Designing a minibinder for a mycobacterial ANTAR protein

Our target was an ANTAR domain-containing protein from Mycobacterium, with this sequence: MGSTGGSQPMTANRGPAAISSGSNSGRVLDTARGILIALRRCPAETAFDELHNAAQRHRLPVFEIAWALVHLAVEGSTPCRSFVDAQSAARREWGQLFAHAAA

We began with a helical minibinder of 94 residues: SMREVIERLAREFEKPELDFDRIDELMDELGEEIEESGIPEEDIRELKSLLYELGSPYYVLKYKSGLSREEVRRHYRRMQELARELLEKAEEVQ

The site on the target spanned helices and loops. It offered hydrophobic side chains at L29, F48, P61, V62 and F63, charged ones including D30, R33, E45, D49 and E64, and a run of small residues from G22 to G26. Every structure and outcome here was computed rather than measured.

1. The first mutant changed Y to S at position 52 and Y to F at position 59, both in the binder's third helix. Y52 had touched target S21, P61, F63 and F83, while Y59 lay against L29, F48 and V62. It ranked far lower than the start, with no reliable placement on the target. Losing either the ring at 52 or the hydroxyl at 59 could have been responsible.

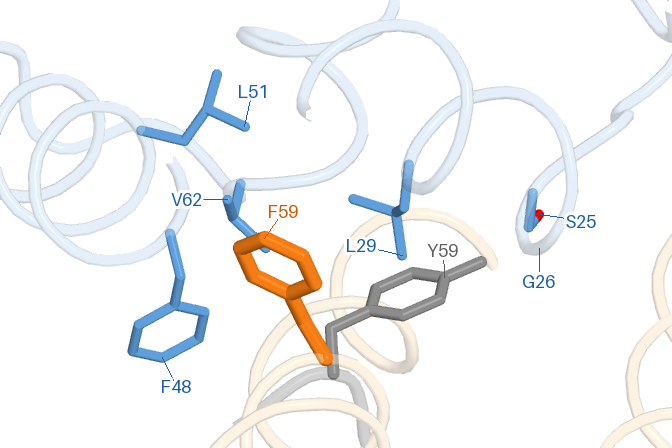
Y to F at position 59 near target L29, F48 and V62, with the old side chain gray, the new one orange and target residues blue. In every panel, a dashed line is a polar contact in that particular model; the discussion ignores those that don't recur across predictions.

2. Next came D to F at position 21, Y to W at 59 and K to R at 64. D21, in the second helix, had grazed target M1, Y59 occupied its hydrophobic patch, and the loop residue K64 touched target F48 and formed a salt bridge with D49. The mutant underperformed in silico. Arginine kept that bridge and hydrogen-bonded to target H52, and F21 found no steady partner. Tryptophan traded target V62 for S25 and F63, perhaps a poorer fit.

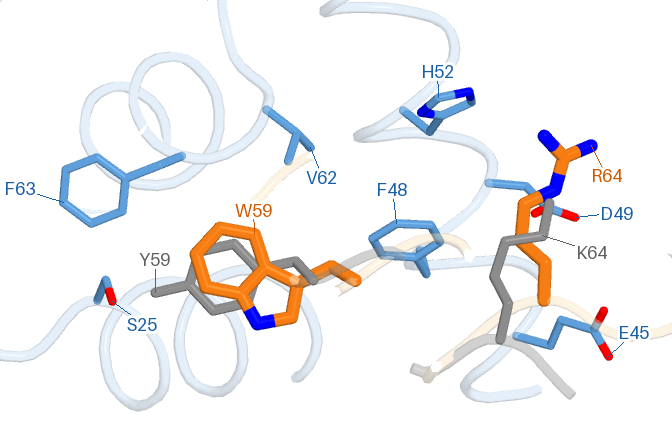
Y to W at position 59 and K to R at 64, with target F48, D49, H52 and F63.

3. This mutant changed D to S at position 28 and V to D at 60. From the second helix, D28 had hydrogen-bonded to the backbone of target S25; from the third, V60 rested on target F48 and H52. The calculation strongly disfavored the pair and gave no dependable complex. A charge against a phenyl ring may have been costly, as may the shorter reach of serine.

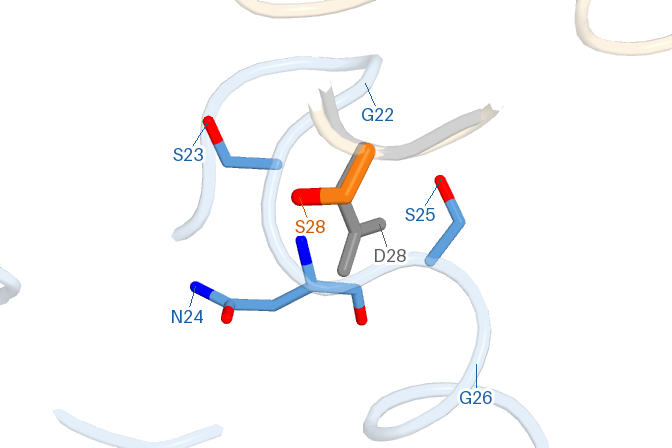
D to S at position 28, beside target S23, N24 and S25.

4. Here Y went to V at position 59 and Y to W at 63. Both tyrosines had leaned on target L29 and F48, and Y63 also touched R33 and hydrogen-bonded to D30. The mutant came out far behind in the prediction, its placement uncertain. Shrinking one side chain while enlarging its helical neighbor plausibly spoiled their joint fit.

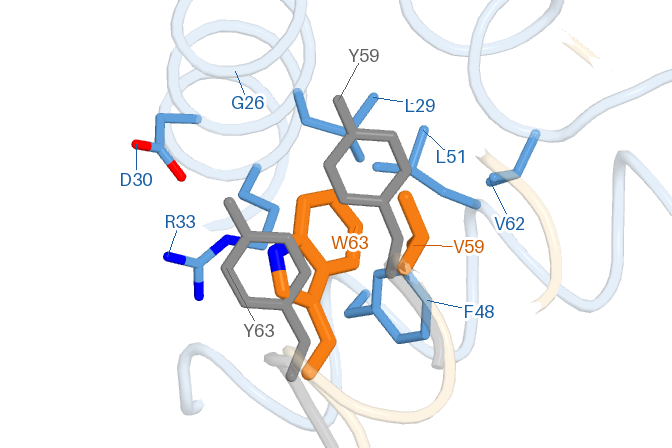
Y to V at position 59 and Y to W at 63, with target L29, D30, R33 and F48.

5. Then came Y to H at position 52, V to Q at 60 and Y to M at 63, replacing residues that met the target around P61, F48 and D30, respectively. The predicted effect was strongly negative. No trustworthy arrangement emerged to show why, though methionine could not have supplied tyrosine's hydroxyl.

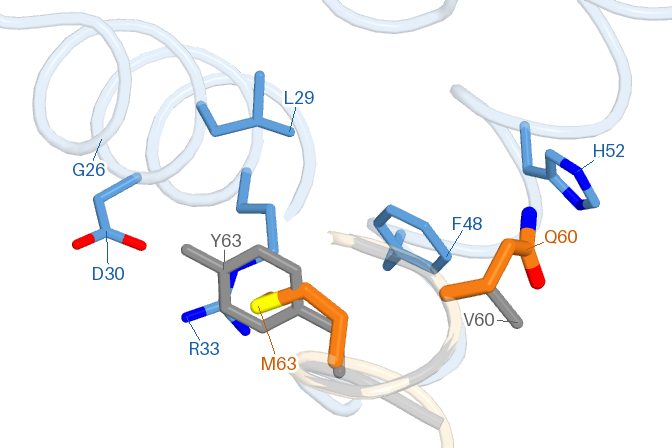
V to Q at position 60 and Y to M at 63, with target D30, F48 and H52.

6. Another mutant combined E to Y at position 35, S to I at 56 and S to A at 65. E35 had only brushed target S20 and S21, whereas S56 hydrogen-bonded to the backbone of target V62, and S65 to target E45. It ranked far lower and could not be placed with confidence. Removing the serine hydroxyls was one likely cost.

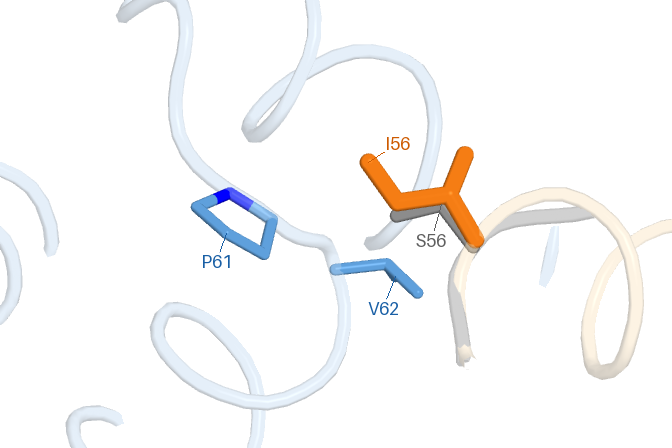
S to I at position 56, beside target P61 and V62.

7. The next mutations were G to R at position 31, E to A at 33 and Y to F at 58. G31, in the second helix, had skimmed target G22 and S23; the others had no lasting contacts. This mutant outperformed the start in silico and became the best design so far. R31 hydrogen-bonded to the backbone of target G22, and binder D28 gained a bond to target N24. Arginine's reach may have helped, although it was never tested alone.

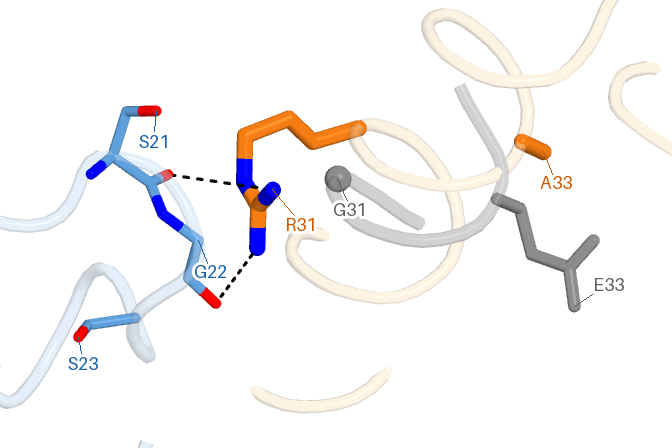
G to R at position 31 and E to A at 33, with target S21, G22 and S23.

8. On that background, S went to D at position 56, Y to F at 59 and V to A at 60. S56 and Y59 had hydrogen-bonded to the target backbone at V62 and G26, respectively, and V60 touched target F48 and H52. The calculation heavily disfavored this mutant, leaving its position unresolved. Lost hydrogen bonds, added charge or thinner packing could each have contributed.

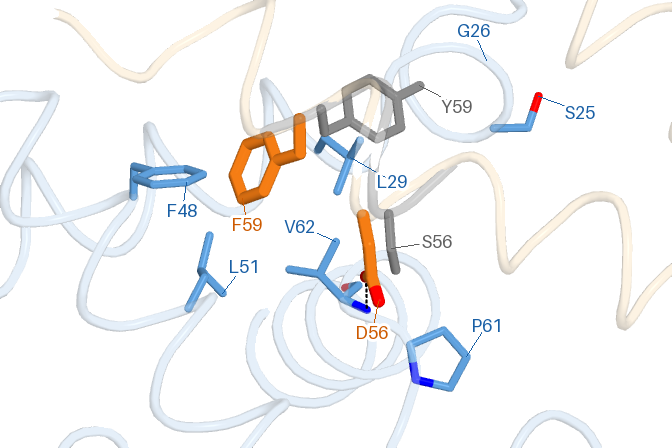
S to D at position 56 and Y to F at 59, with target G26, F48 and V62.

9. Now M went to F at position 27 and Y to N at 52. M27 had lacked a steady partner, while Y52 lay on target P61, F63 and F83. The mutant came out ahead in the prediction, and both mutations were kept. N52 still touched target P61 and F63 and added a hydrogen bond to E64. F27 only grazed target S25, to which binder R31 now bonded instead of G22. The ring at 52 thus seemed dispensable here, perhaps because a polar contact compensated.

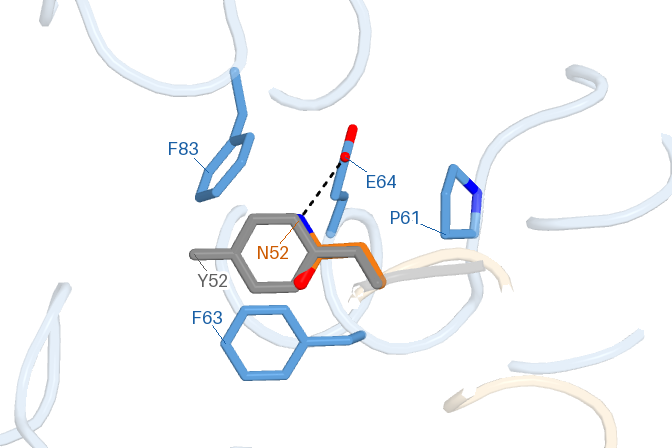
Y to N at position 52, among target P61, F63, E64 and F83.

10. The following mutant paired E to W at position 53 with Y to F at 59. E53 had scarcely reached target P61, and Y59 sat against L29, F48 and V62. It underperformed badly in silico, without a credible docking arrangement. Every mutant carrying F59 had now fallen far behind, suggesting a role for the hydroxyl, though other mutations always came along.

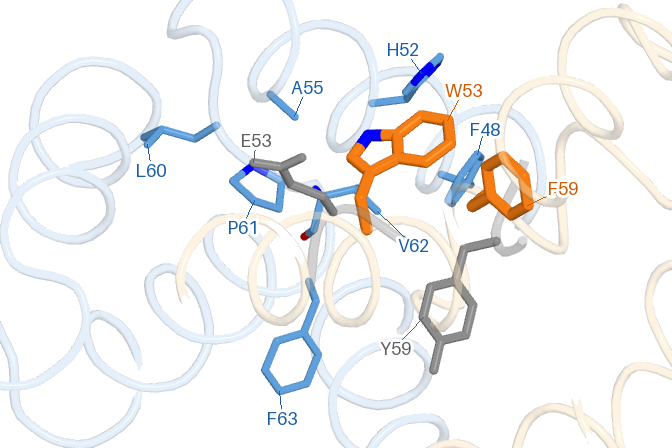
E to W at position 53 and Y to F at 59, with target F48, L60, P61 and V62.

11. Here the changes were Y to H at position 59, Y to K at 63 and S to N at 65. The tyrosines had covered target L29 and F48, and the loop serine bonded to target E45. The mutant ranked far lower, and its complex was uncertain. More polar side chains probably suited the hydrophobic patch poorly.

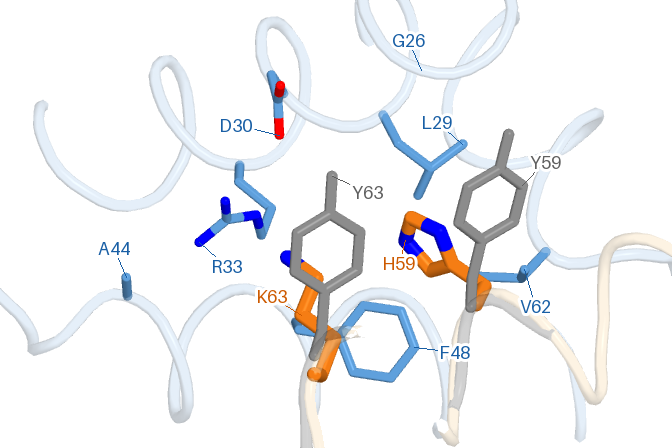
Y to H at position 59 and Y to K at 63, with target L29, D30, R33 and F48.

12. Next, G went to L at position 55 and Y to F at 63. G55 had lightly touched target V62, while Y63 hydrogen-bonded to target D30. The predicted effect was large and negative. The binder shifted, L55 met target F63, and the new phenylalanine kept the ring's contacts without the bond to D30. That loss offered a plausible explanation, although leucine could have shared the blame.

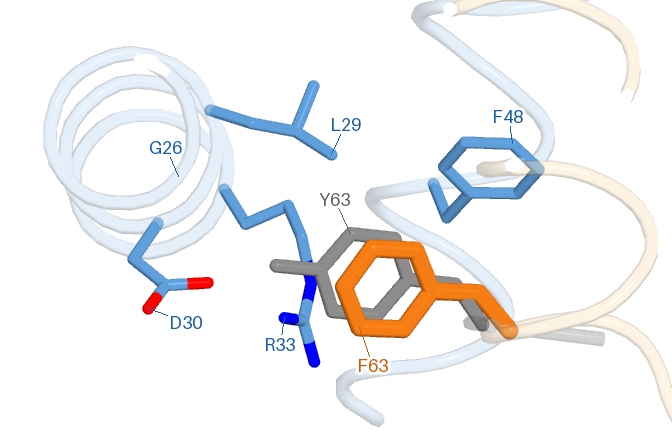
Y to F at position 63, with target L29, D30, R33 and F48.

13. This mutant changed R to I at position 31 and K to Q at 64. R31 had engaged target S25 and F63, and K64 target F48 and D49. It came out far behind in the prediction. The binder sat differently, with I31 just brushing target S23 and Q64 holding nothing steadily. Losing positive side chains, including the partner for D49, likely mattered.

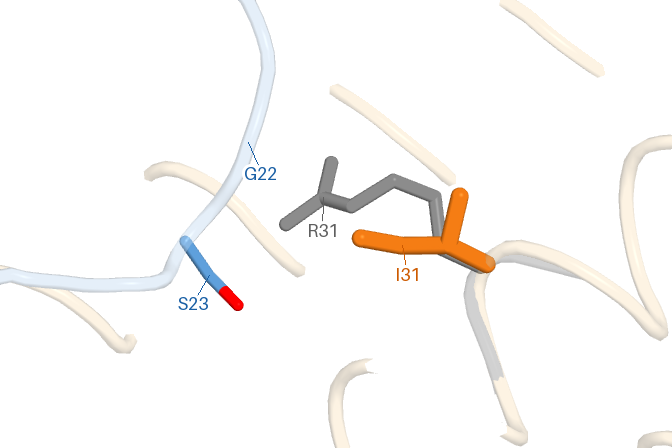
R to I at position 31, near target G22 and S23.

14. Then came E to F at position 53, S to M at 56 and Y to W at 59. E53 had grazed target P61, S56 bonded to the V62 backbone, and Y59 touched L29, F48 and V62. The calculation strongly disfavored the combination. F53 and M56 both rested against target P61, but the backbone bond vanished, and binder positions 59 and 60 lost target F48. The extra bulk may have unseated this stretch of helix.

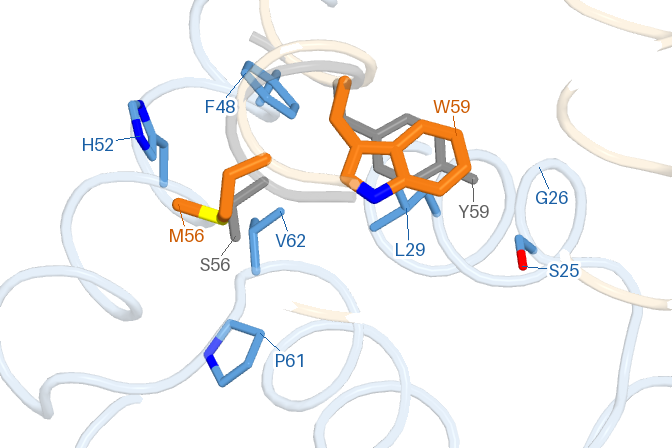
S to M at position 56 and Y to W at 59, with target L29, F48, P61 and V62.

15. Another pair was D to E at position 24 and S to G at 56. Both old residues had hydrogen-bonded to the target backbone, D24 at G26 and S56 at V62. The mutant ranked lower. The replacements made only glancing contacts, and a new bond from binder Y59 to the backbone of target S25 apparently did not compensate.

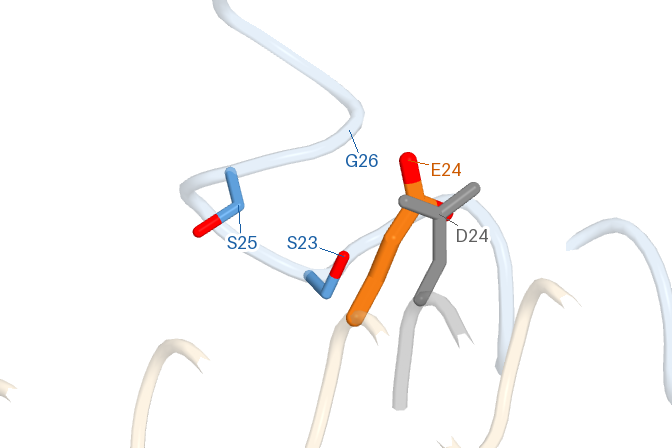
D to E at position 24, near target S23, S25 and G26.

16. In the third helix, E went to W at position 53 and G to M at 55. The old residues had made only faint contact with target P61 and V62, respectively. The calculation favored this mutant, and it was kept. The binder shifted, losing the bond from R31 to target S25, while W53 spread over target R59, L60 and P61 and M55 met target F63. Added nonpolar packing probably helped, and unlike in mutant 10, W53 came with binder Y59 intact.

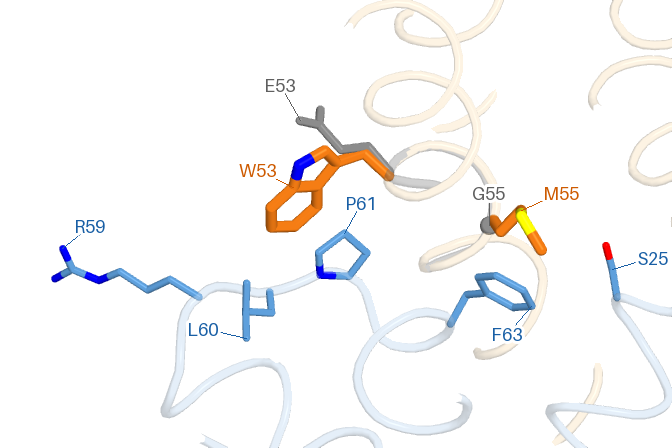
E to W at position 53 and G to M at 55, with target R59, L60, P61 and F63.

Mutant 16 was the best overall, ranking far higher than the start with a confidently predicted interface. It carried F27, R31, A33, N52, W53, M55 and F58, in this sequence: SMREVIERLAREFEKPELDFDRIDELFDELREAIEESGIPEEDIRELKSLLNWLMSPFYVLKYKSGLSREEVRRHYRRMQELARELLEKAEEVQ

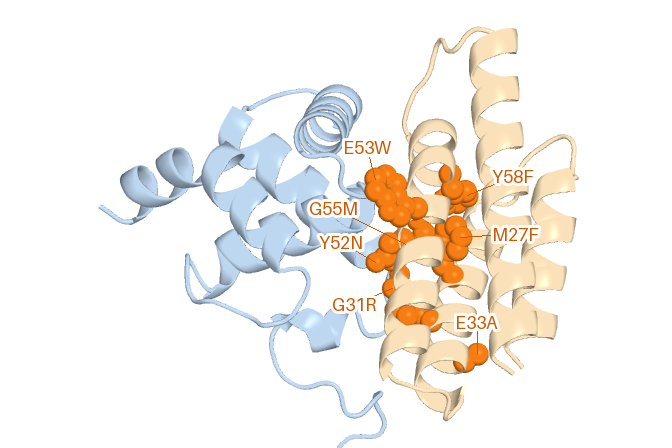
The final complex, with the target pale blue, the binder pale orange and side chains that differ from the start as orange spheres.

So what did this target want? The predictions favored a third helix presenting Y59, V60 and Y63 to the patch around target L29 and F48, with the Y63 hydroxyl reaching D30. They favored short hydrogen-bonding side chains against the target backbone, namely binder D24, D28 and S56, along with K64 and S65 facing target D49 and E45. Gains came around the target's R59 to E64 stretch and its G22 loop, in designs with a long basic side chain at binder position 31, an amide at 52 and large hydrophobic groups at 53 and 55.

The predictions disfavored every mutant that replaced binder Y59 or Y63, even conservatively, altered S56, made V60 polar or smaller, or removed the charges at 31 and 64. Because mutations always came in groups, each of these single-position preferences remained an inference.